# Nanobody substitutions against methyltransferase type 11

Target, methyltransferase type 11 (possibly a single domain of it): MVEIFKTDISTEKEAKKVKRKLENLFPDYKINFDLEDCDNILRLENNYIDISLVISVLTEHKIEWLGD

Starting nanobody (residues numbered sequentially): QVQLVESGGGLVQTGGSLRLSCAASGRTFSISGMGWFRQAPGKEREFVSSILVSDGNTFYANSVKGRFTISRDNAKNTVYLQMNSLKAEDTAVYYCAAWELEYGRNRLTLKDNYWGQGTQVTVSS

All structures and binding outcomes here were predicted by computation, and none was measured experimentally.

1. The mutant p.Leu108Tyr was expected to be a much weaker binder than its parent, the best design to that point. In the nanobody's CDR3, Leu108 had rested against target Ile51, Ile55 and Trp65, pairing its backbone with that of Trp65. With tyrosine, no reliable binding arrangement emerged, perhaps because the ring was too large for this hydrophobic site.

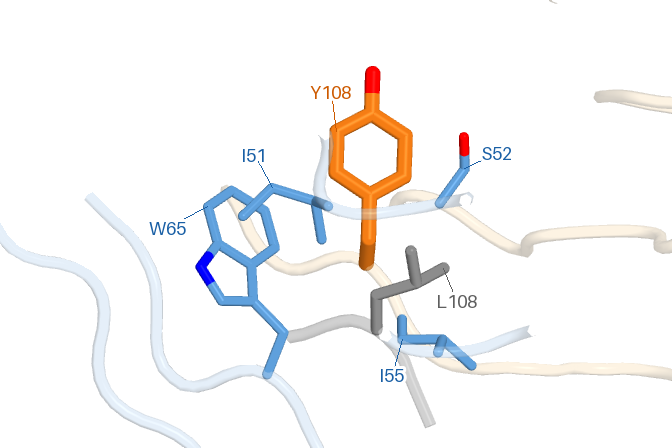
The p.Leu108Tyr site, with the old side chain in gray, the new one in orange and target Ile51, Ser52, Ile55 and Trp65 in blue. Each close-up shows one of several predicted models, with close polar atoms joined by dashes; the text counts only contacts that most of the models share.

2. With p.Leu108Ile, predicted affinity rose, and this mutant became the parent. Isoleucine kept the same target partners and the backbone hydrogen bond to Trp65, so the contacts alone did not explain the gain. Its β-branched shape may have suited a backbone lying alongside a target strand.

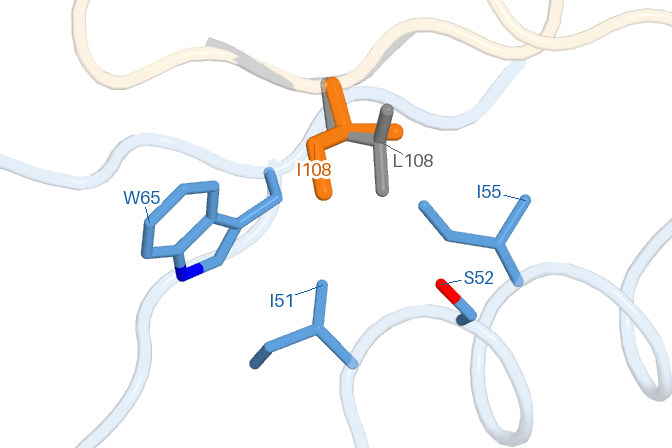
The p.Leu108Ile substitution beside target Ile51, Ile55 and Trp65.

3. The CDR2 substitution p.Phe59Leu was expected to enhance affinity and was carried forward. Phenylalanine had touched target Leu53, whereas leucine also reached Phe26. Nearby, nanobody Ser50 gained a hydrogen bond to target Ser56, and nanobody Leu52 settled against target Ser52 and Leu53, although some framework contacts with target Lys17 and Lys21 were lost. The smaller side chain may have let CDR2 sit better on the target helix.

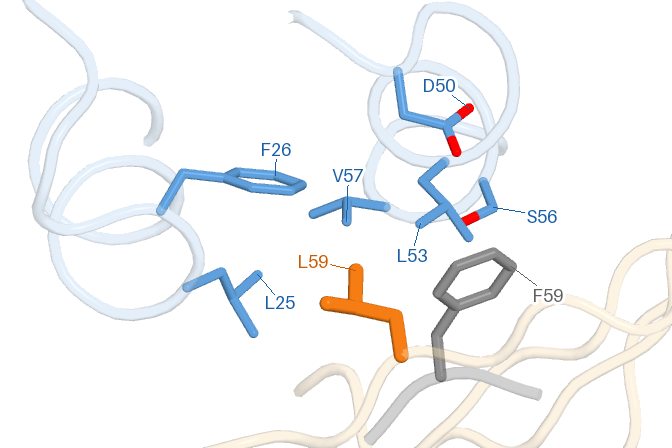
The p.Phe59Leu substitution near target Leu25, Phe26, Leu53 and Val57.

4. Predicted affinity fell sharply with p.Thr58Arg/p.Ile108Ala. In CDR2, position 58 only grazed target Leu53 before and after. Alanine at 108 still held target Trp65 but no longer reached Ile55, and neighboring CDR3 contacts with target Glu64 and Leu66 were lost. An underfilled hydrophobic site was a plausible cause, though the substitutions were not separated.

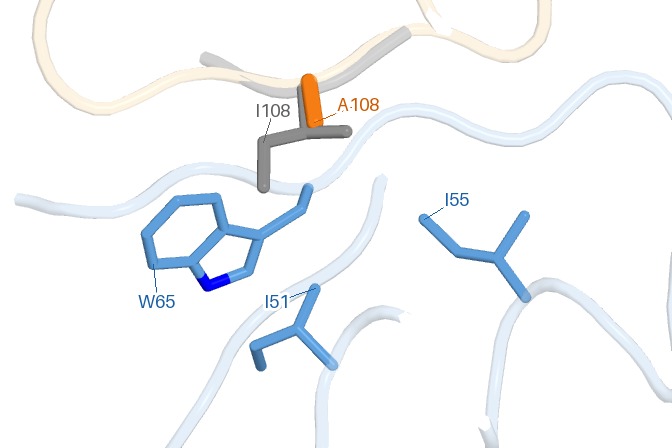
The p.Ile108Ala substitution facing target Ile51, Ile55 and Trp65.

5. The substitution p.Ile108Met was expected to reduce affinity. Methionine retained the contacts with target Ile55 and Trp65 and added Ile51, which isoleucine no longer touched in this parent. Greater reach thus brought no net benefit, possibly because a flexible chain costs more to immobilize.

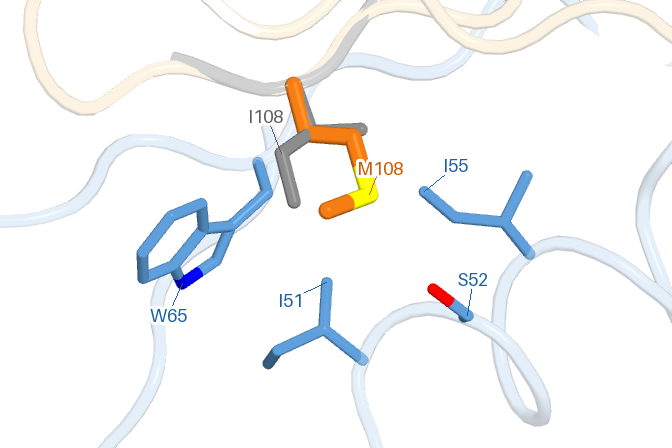
The p.Ile108Met substitution with target Ile51, Ser52, Ile55 and Trp65.

6. The CDR3 mutant p.Leu110Phe was expected to be a weaker binder. Leucine had nestled among target Ile55, Thr59 and Ile63, with a backbone hydrogen bond to Ile63. Phenylalanine added target Leu58 but lost that bond, although nanobody Thr109 now bonded to the Ile63 backbone in place of Glu64. Nanobody Leu101 and Asn113 also lost packing, suggesting that the ring displaced the loop.

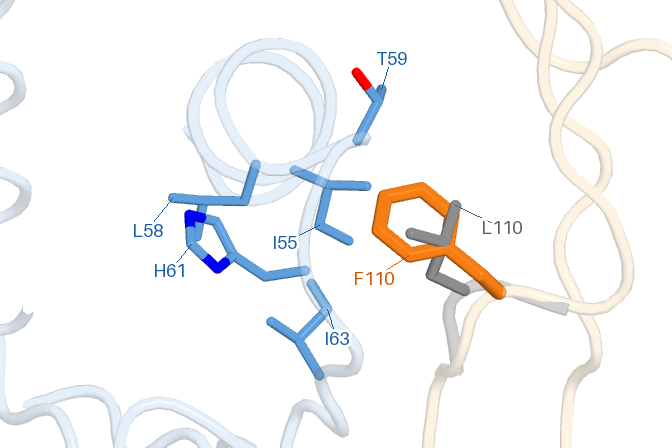
The p.Leu110Phe substitution among target Ile55, Leu58, Thr59 and Ile63.

7. For p.Arg107Gln/p.Leu110Phe, predicted affinity dropped steeply. Phe110 behaved as in mutant 6, so the further decline pointed to the glutamine. Arg107 in CDR3 had lain across target Glu64 and Leu66 and hydrogen-bonded to the Gly67 backbone; glutamine kept only Glu64. Both length and positive charge probably mattered beside this acidic stretch.

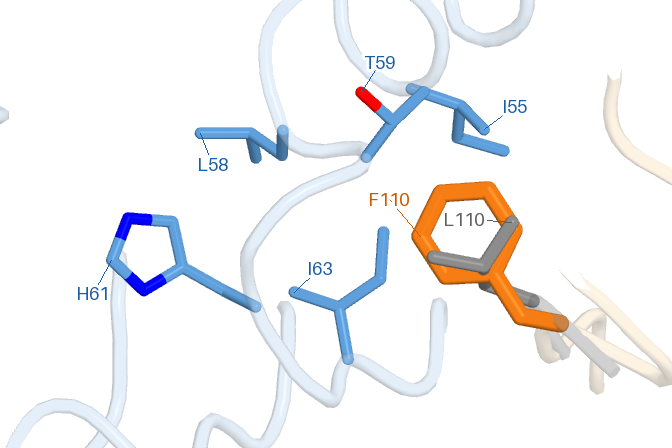
The p.Leu110Phe substitution of this double mutant, with target Ile55, Leu58, Thr59 and Ile63.

8. The pair p.Asn57Arg/p.Asn113Thr was expected to enhance affinity, and both substitutions passed into the parent. In CDR2, arginine replaced a hydrogen bond to target Asp50 with a salt bridge. In CDR3, threonine preserved asparagine's packing on target Thr59 and the hydrogen bond to its backbone. The charge pair was the more visible change, but neither substitution was tested alone.

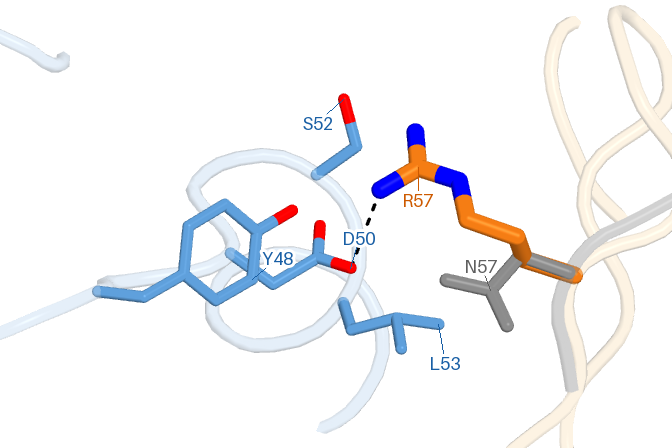
The p.Asn57Arg substitution near target Tyr48, Asp50, Ser52 and Leu53.

9. The reversion p.Leu59Phe was expected to reduce affinity. The ring added target Leu25 and Val57 to leucine's partners, Phe26 and Leu53, and the framework gained contacts with target Lys21 and Glu60. These additions did not explain the decline, but the result agreed with mutant 3 in favoring leucine.

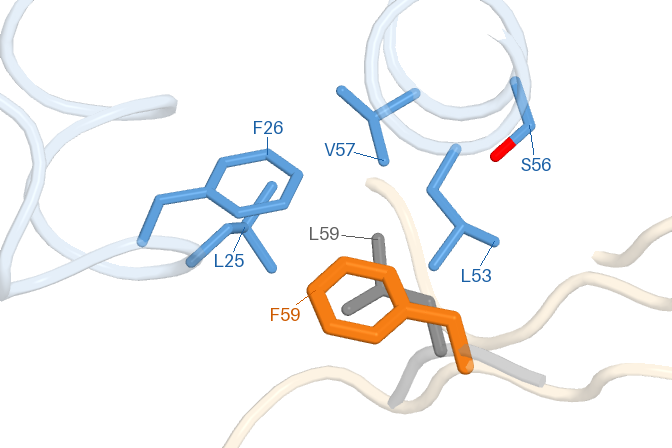
The p.Leu59Phe substitution with target Leu25, Phe26, Leu53 and Val57.

10. A far weaker binder was expected from p.Leu52Glu/p.Leu110Met. Glutamate in CDR2 still touched target Leu53 and hydrogen-bonded to Ser52, but brought a negative charge close to Asp50. Methionine kept the backbone bond to target Ile63 while losing the packing against it, and the nanobody's hydrogen bonds to Ser56 and Glu64 disappeared. Repulsion and poorer packing could both have contributed.

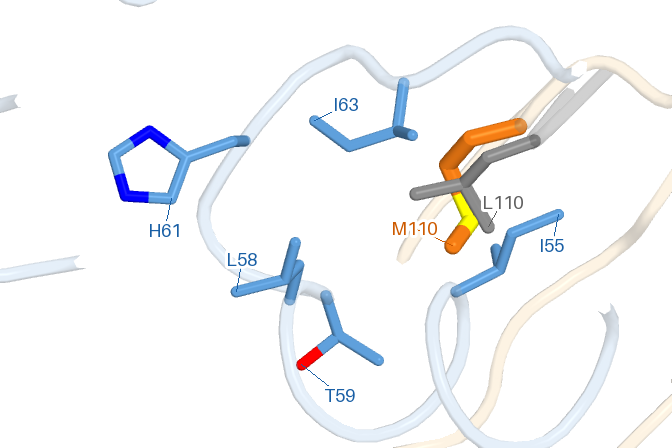
The p.Leu110Met substitution among target Ile55, Leu58, Thr59 and Ile63.

11. Predicted affinity fell with p.Asn106Arg/p.Arg107Leu, both in CDR3. Arg106 kept the backbone bond to target Gly67 and traded packing on it for a salt bridge to Asp68. Leu107 touched target Glu64 but not Leu66, while nanobody Ile108 and Thr109 lost packing on target Ile55 and Glu64, respectively. The new salt bridge apparently did not offset these losses.

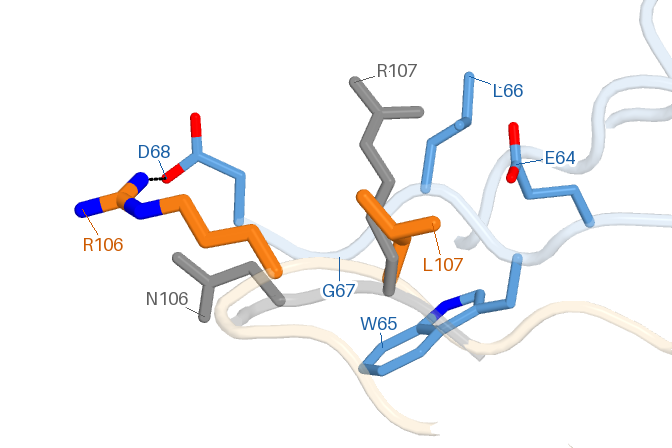
The p.Asn106Arg/p.Arg107Leu substitutions along target residues Glu64 to Asp68.

12. The substitution p.Thr113Ile was expected to weaken binding. Isoleucine still leaned on target Thr59 but, lacking a hydroxyl, lost the hydrogen bond to its backbone. Asparagine and threonine had both supplied that bond, which suggested that this position needed a polar group.

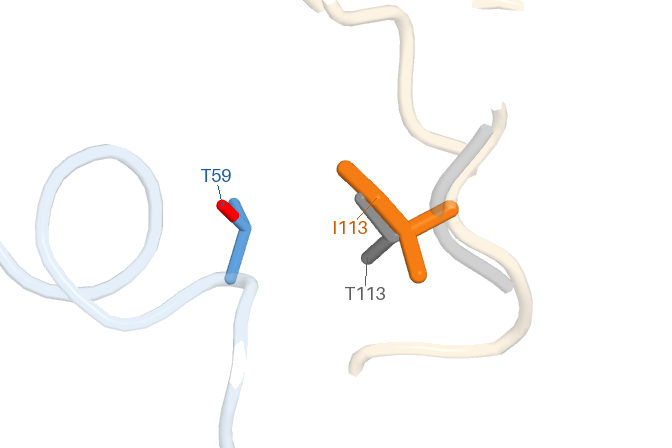
The p.Thr113Ile substitution beside target Thr59.

13. With p.Leu52Ser, predicted affinity fell a long way. Leucine had covered Ser52 and Leu53 on the target helix, whereas serine made no lasting contact. This lone substitution marked the hydrophobic side chain at nanobody position 52 as a likely anchor.

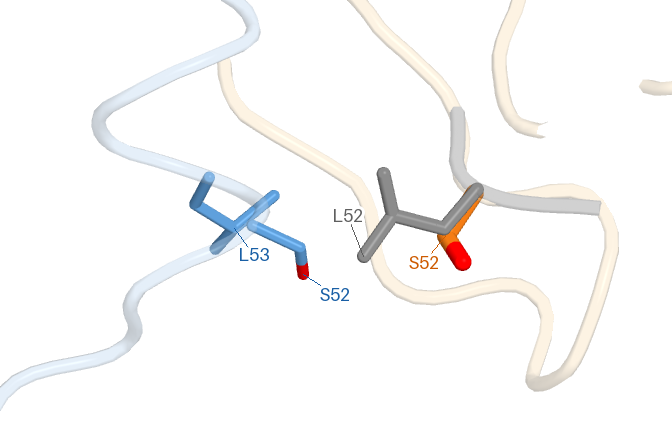
The p.Leu52Ser substitution opposite target Ser52 and Leu53.

14. The CDR3 mutant p.Asn106Arg/p.Lys111Pro was expected to bind more weakly. Arg106 retained the backbone bond to target Gly67 but shifted its packing to Asp68, this time without a salt bridge. Lys111 had made no stable contact, and proline merely brushed target Lys62. Nanobody Ile108 lost target Ile55, and Thr109 its hydrogen bond to Glu64; either substitution could have disturbed the loop.

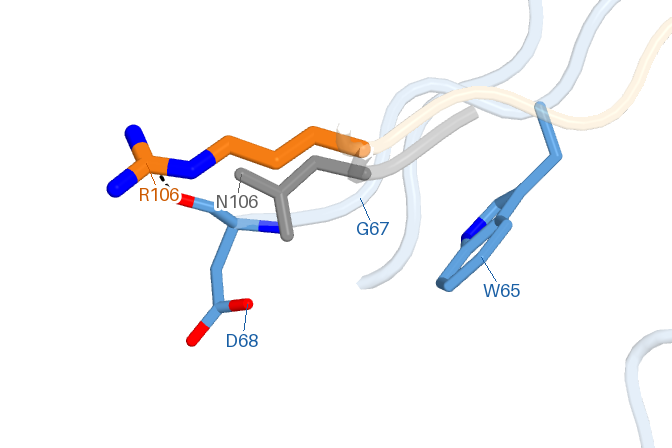
The p.Asn106Arg substitution near target Trp65, Gly67 and Asp68.

15. Together, p.Arg57Ile/p.Arg107Leu were expected to reduce affinity greatly. Ile57 exchanged the salt bridge to target Asp50 for contact with Leu53. Leu107 kept both of arginine's target partners, Glu64 and Leu66, although nanobody Thr109 lost its packing on Glu64. Removing positive charge opposite acidic residues was the likely cost, but the share of each site was unknown.

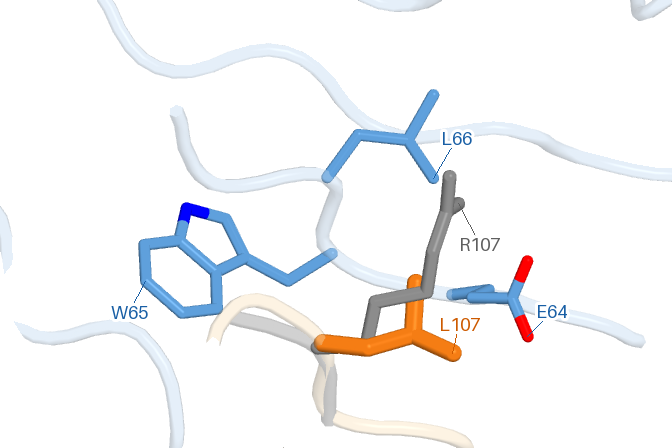
The p.Arg107Leu substitution with target Glu64, Trp65 and Leu66.

16. Predicted affinity declined for p.Asn106Gly/p.Leu110Ile. Both backbone bonds to the target survived, but glycine no longer packed against Gly67, and isoleucine missed Thr59. Nanobody Leu101 and Thr109 lost their side-chain contacts, and framework Glu44 approached the like-charged target Glu14. The leucine-to-isoleucine exchange favored at 108 showed no such benefit here, though the glycine obscured its effect.

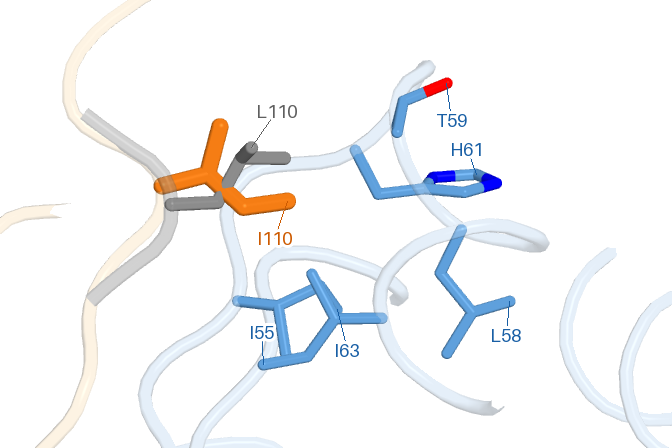
The p.Leu110Ile substitution among target Ile55, Leu58, Thr59 and Ile63.

17. The CDR2 substitution p.Ser50Ala was expected to reduce affinity. Serine had hydrogen-bonded to target Ser56, which alanine scarcely touched. With only a hydroxyl removed, the lost bond was the simplest explanation.

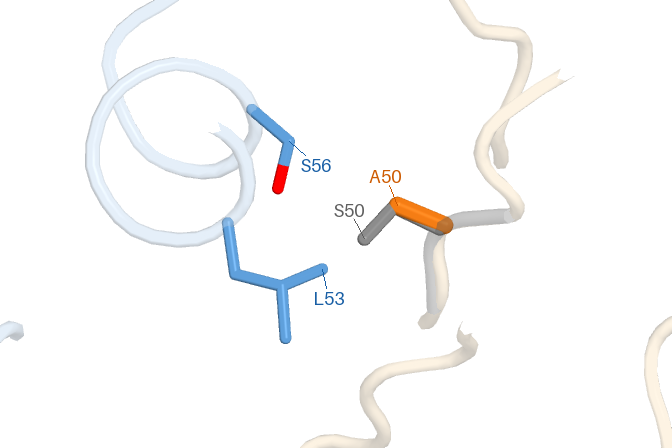
The p.Ser50Ala substitution near target Leu53 and Ser56.

18. A weaker binder was expected from p.Trp99Phe/p.Asn106Val, both in CDR3. Phenylalanine lay against target Ser56 and Thr59 as tryptophan had, and valine preserved the Gly67 contacts while adding Asp68. The contacts offered no clear explanation, although the smaller ring may have covered less surface.

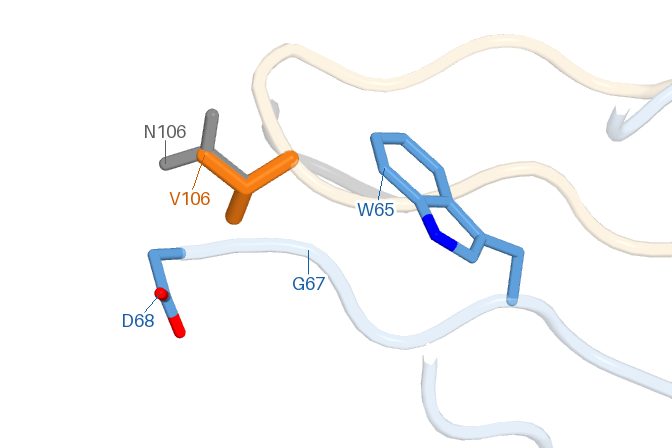
The p.Asn106Val substitution beside target Trp65, Gly67 and Asp68.

19. For p.Ser50Glu/p.Arg57His, predicted affinity fell markedly. Glu50 still hydrogen-bonded to target Ser56, and both new side chains touched Leu53, but histidine gave up the salt bridge to Asp50. Nanobody Leu52, Trp99 and Arg107 each lost some packing. The missing charge pair and crowding by glutamate were both plausible causes.

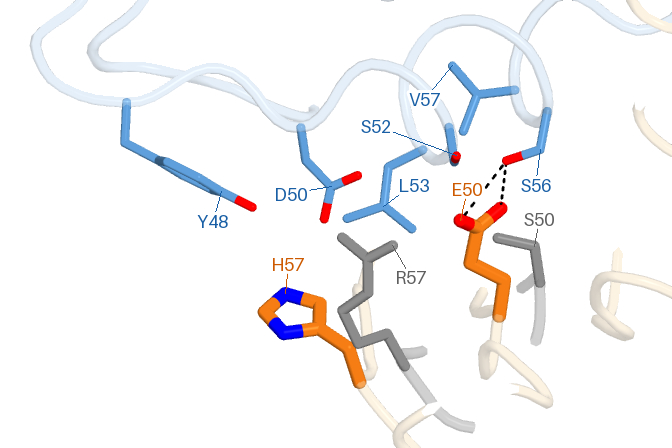
The p.Ser50Glu/p.Arg57His substitutions with target Asp50, Ser52, Leu53 and Ser56.

The best design was mutant 8, which carried p.Asn57Arg/p.Phe59Leu/p.Leu108Ile/p.Asn113Thr relative to the start. It was expected to be a much stronger binder than the starting nanobody, and its interface was predicted with confidence.

Final nanobody: QVQLVESGGGLVQTGGSLRLSCAASGRTFSISGMGWFRQAPGKEREFVSSILVSDGRTLYANSVKGRFTISRDNAKNTVYLQMNSLKAEDTAVYYCAAWELEYGRNRITLKDTYWGQGTQVTVSS

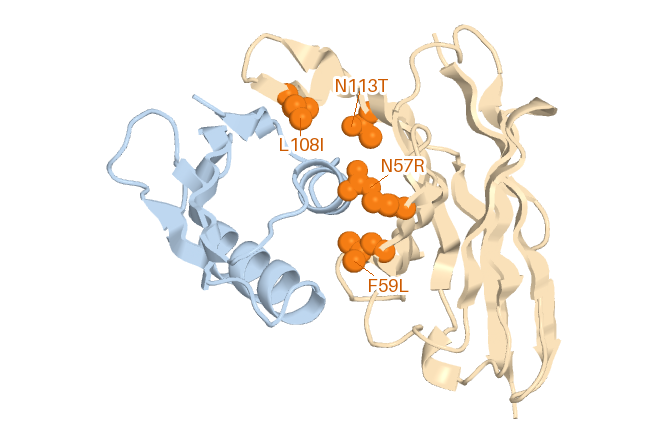
The final complex, with the target in pale blue, the nanobody in pale orange and the side chains that differ from the start as orange spheres.

The predictions favored a CDR3 that paired its backbone with target Ile63, Trp65 and Gly67 and set medium-sized aliphatic side chains against Ile55. Isoleucine did best at nanobody position 108 and leucine at 110, while aromatic rings were disfavored at both. CDR2 was best served by leucines at 52 and 59, flanking target Leu53. Small polar side chains suited position 50, bonding to target Ser56, and position 113, bonding to the Thr59 backbone. Arginine was favored at 57, opposite target Asp50, and at 107, over Glu64 and Leu66, although that evidence came from double mutants. Framework Glu44, Arg45, Phe47 and Trp115 also lined the interface but were never varied.

The changes to avoid, by these predictions, were shrinking the hydrophobic anchors, removing the hydrogen-bonding hydroxyls, and taking positive charge from, or adding negative charge to, the neighborhood of target Asp50. Extra contacts from a longer or bulkier side chain did not by themselves raise predicted affinity.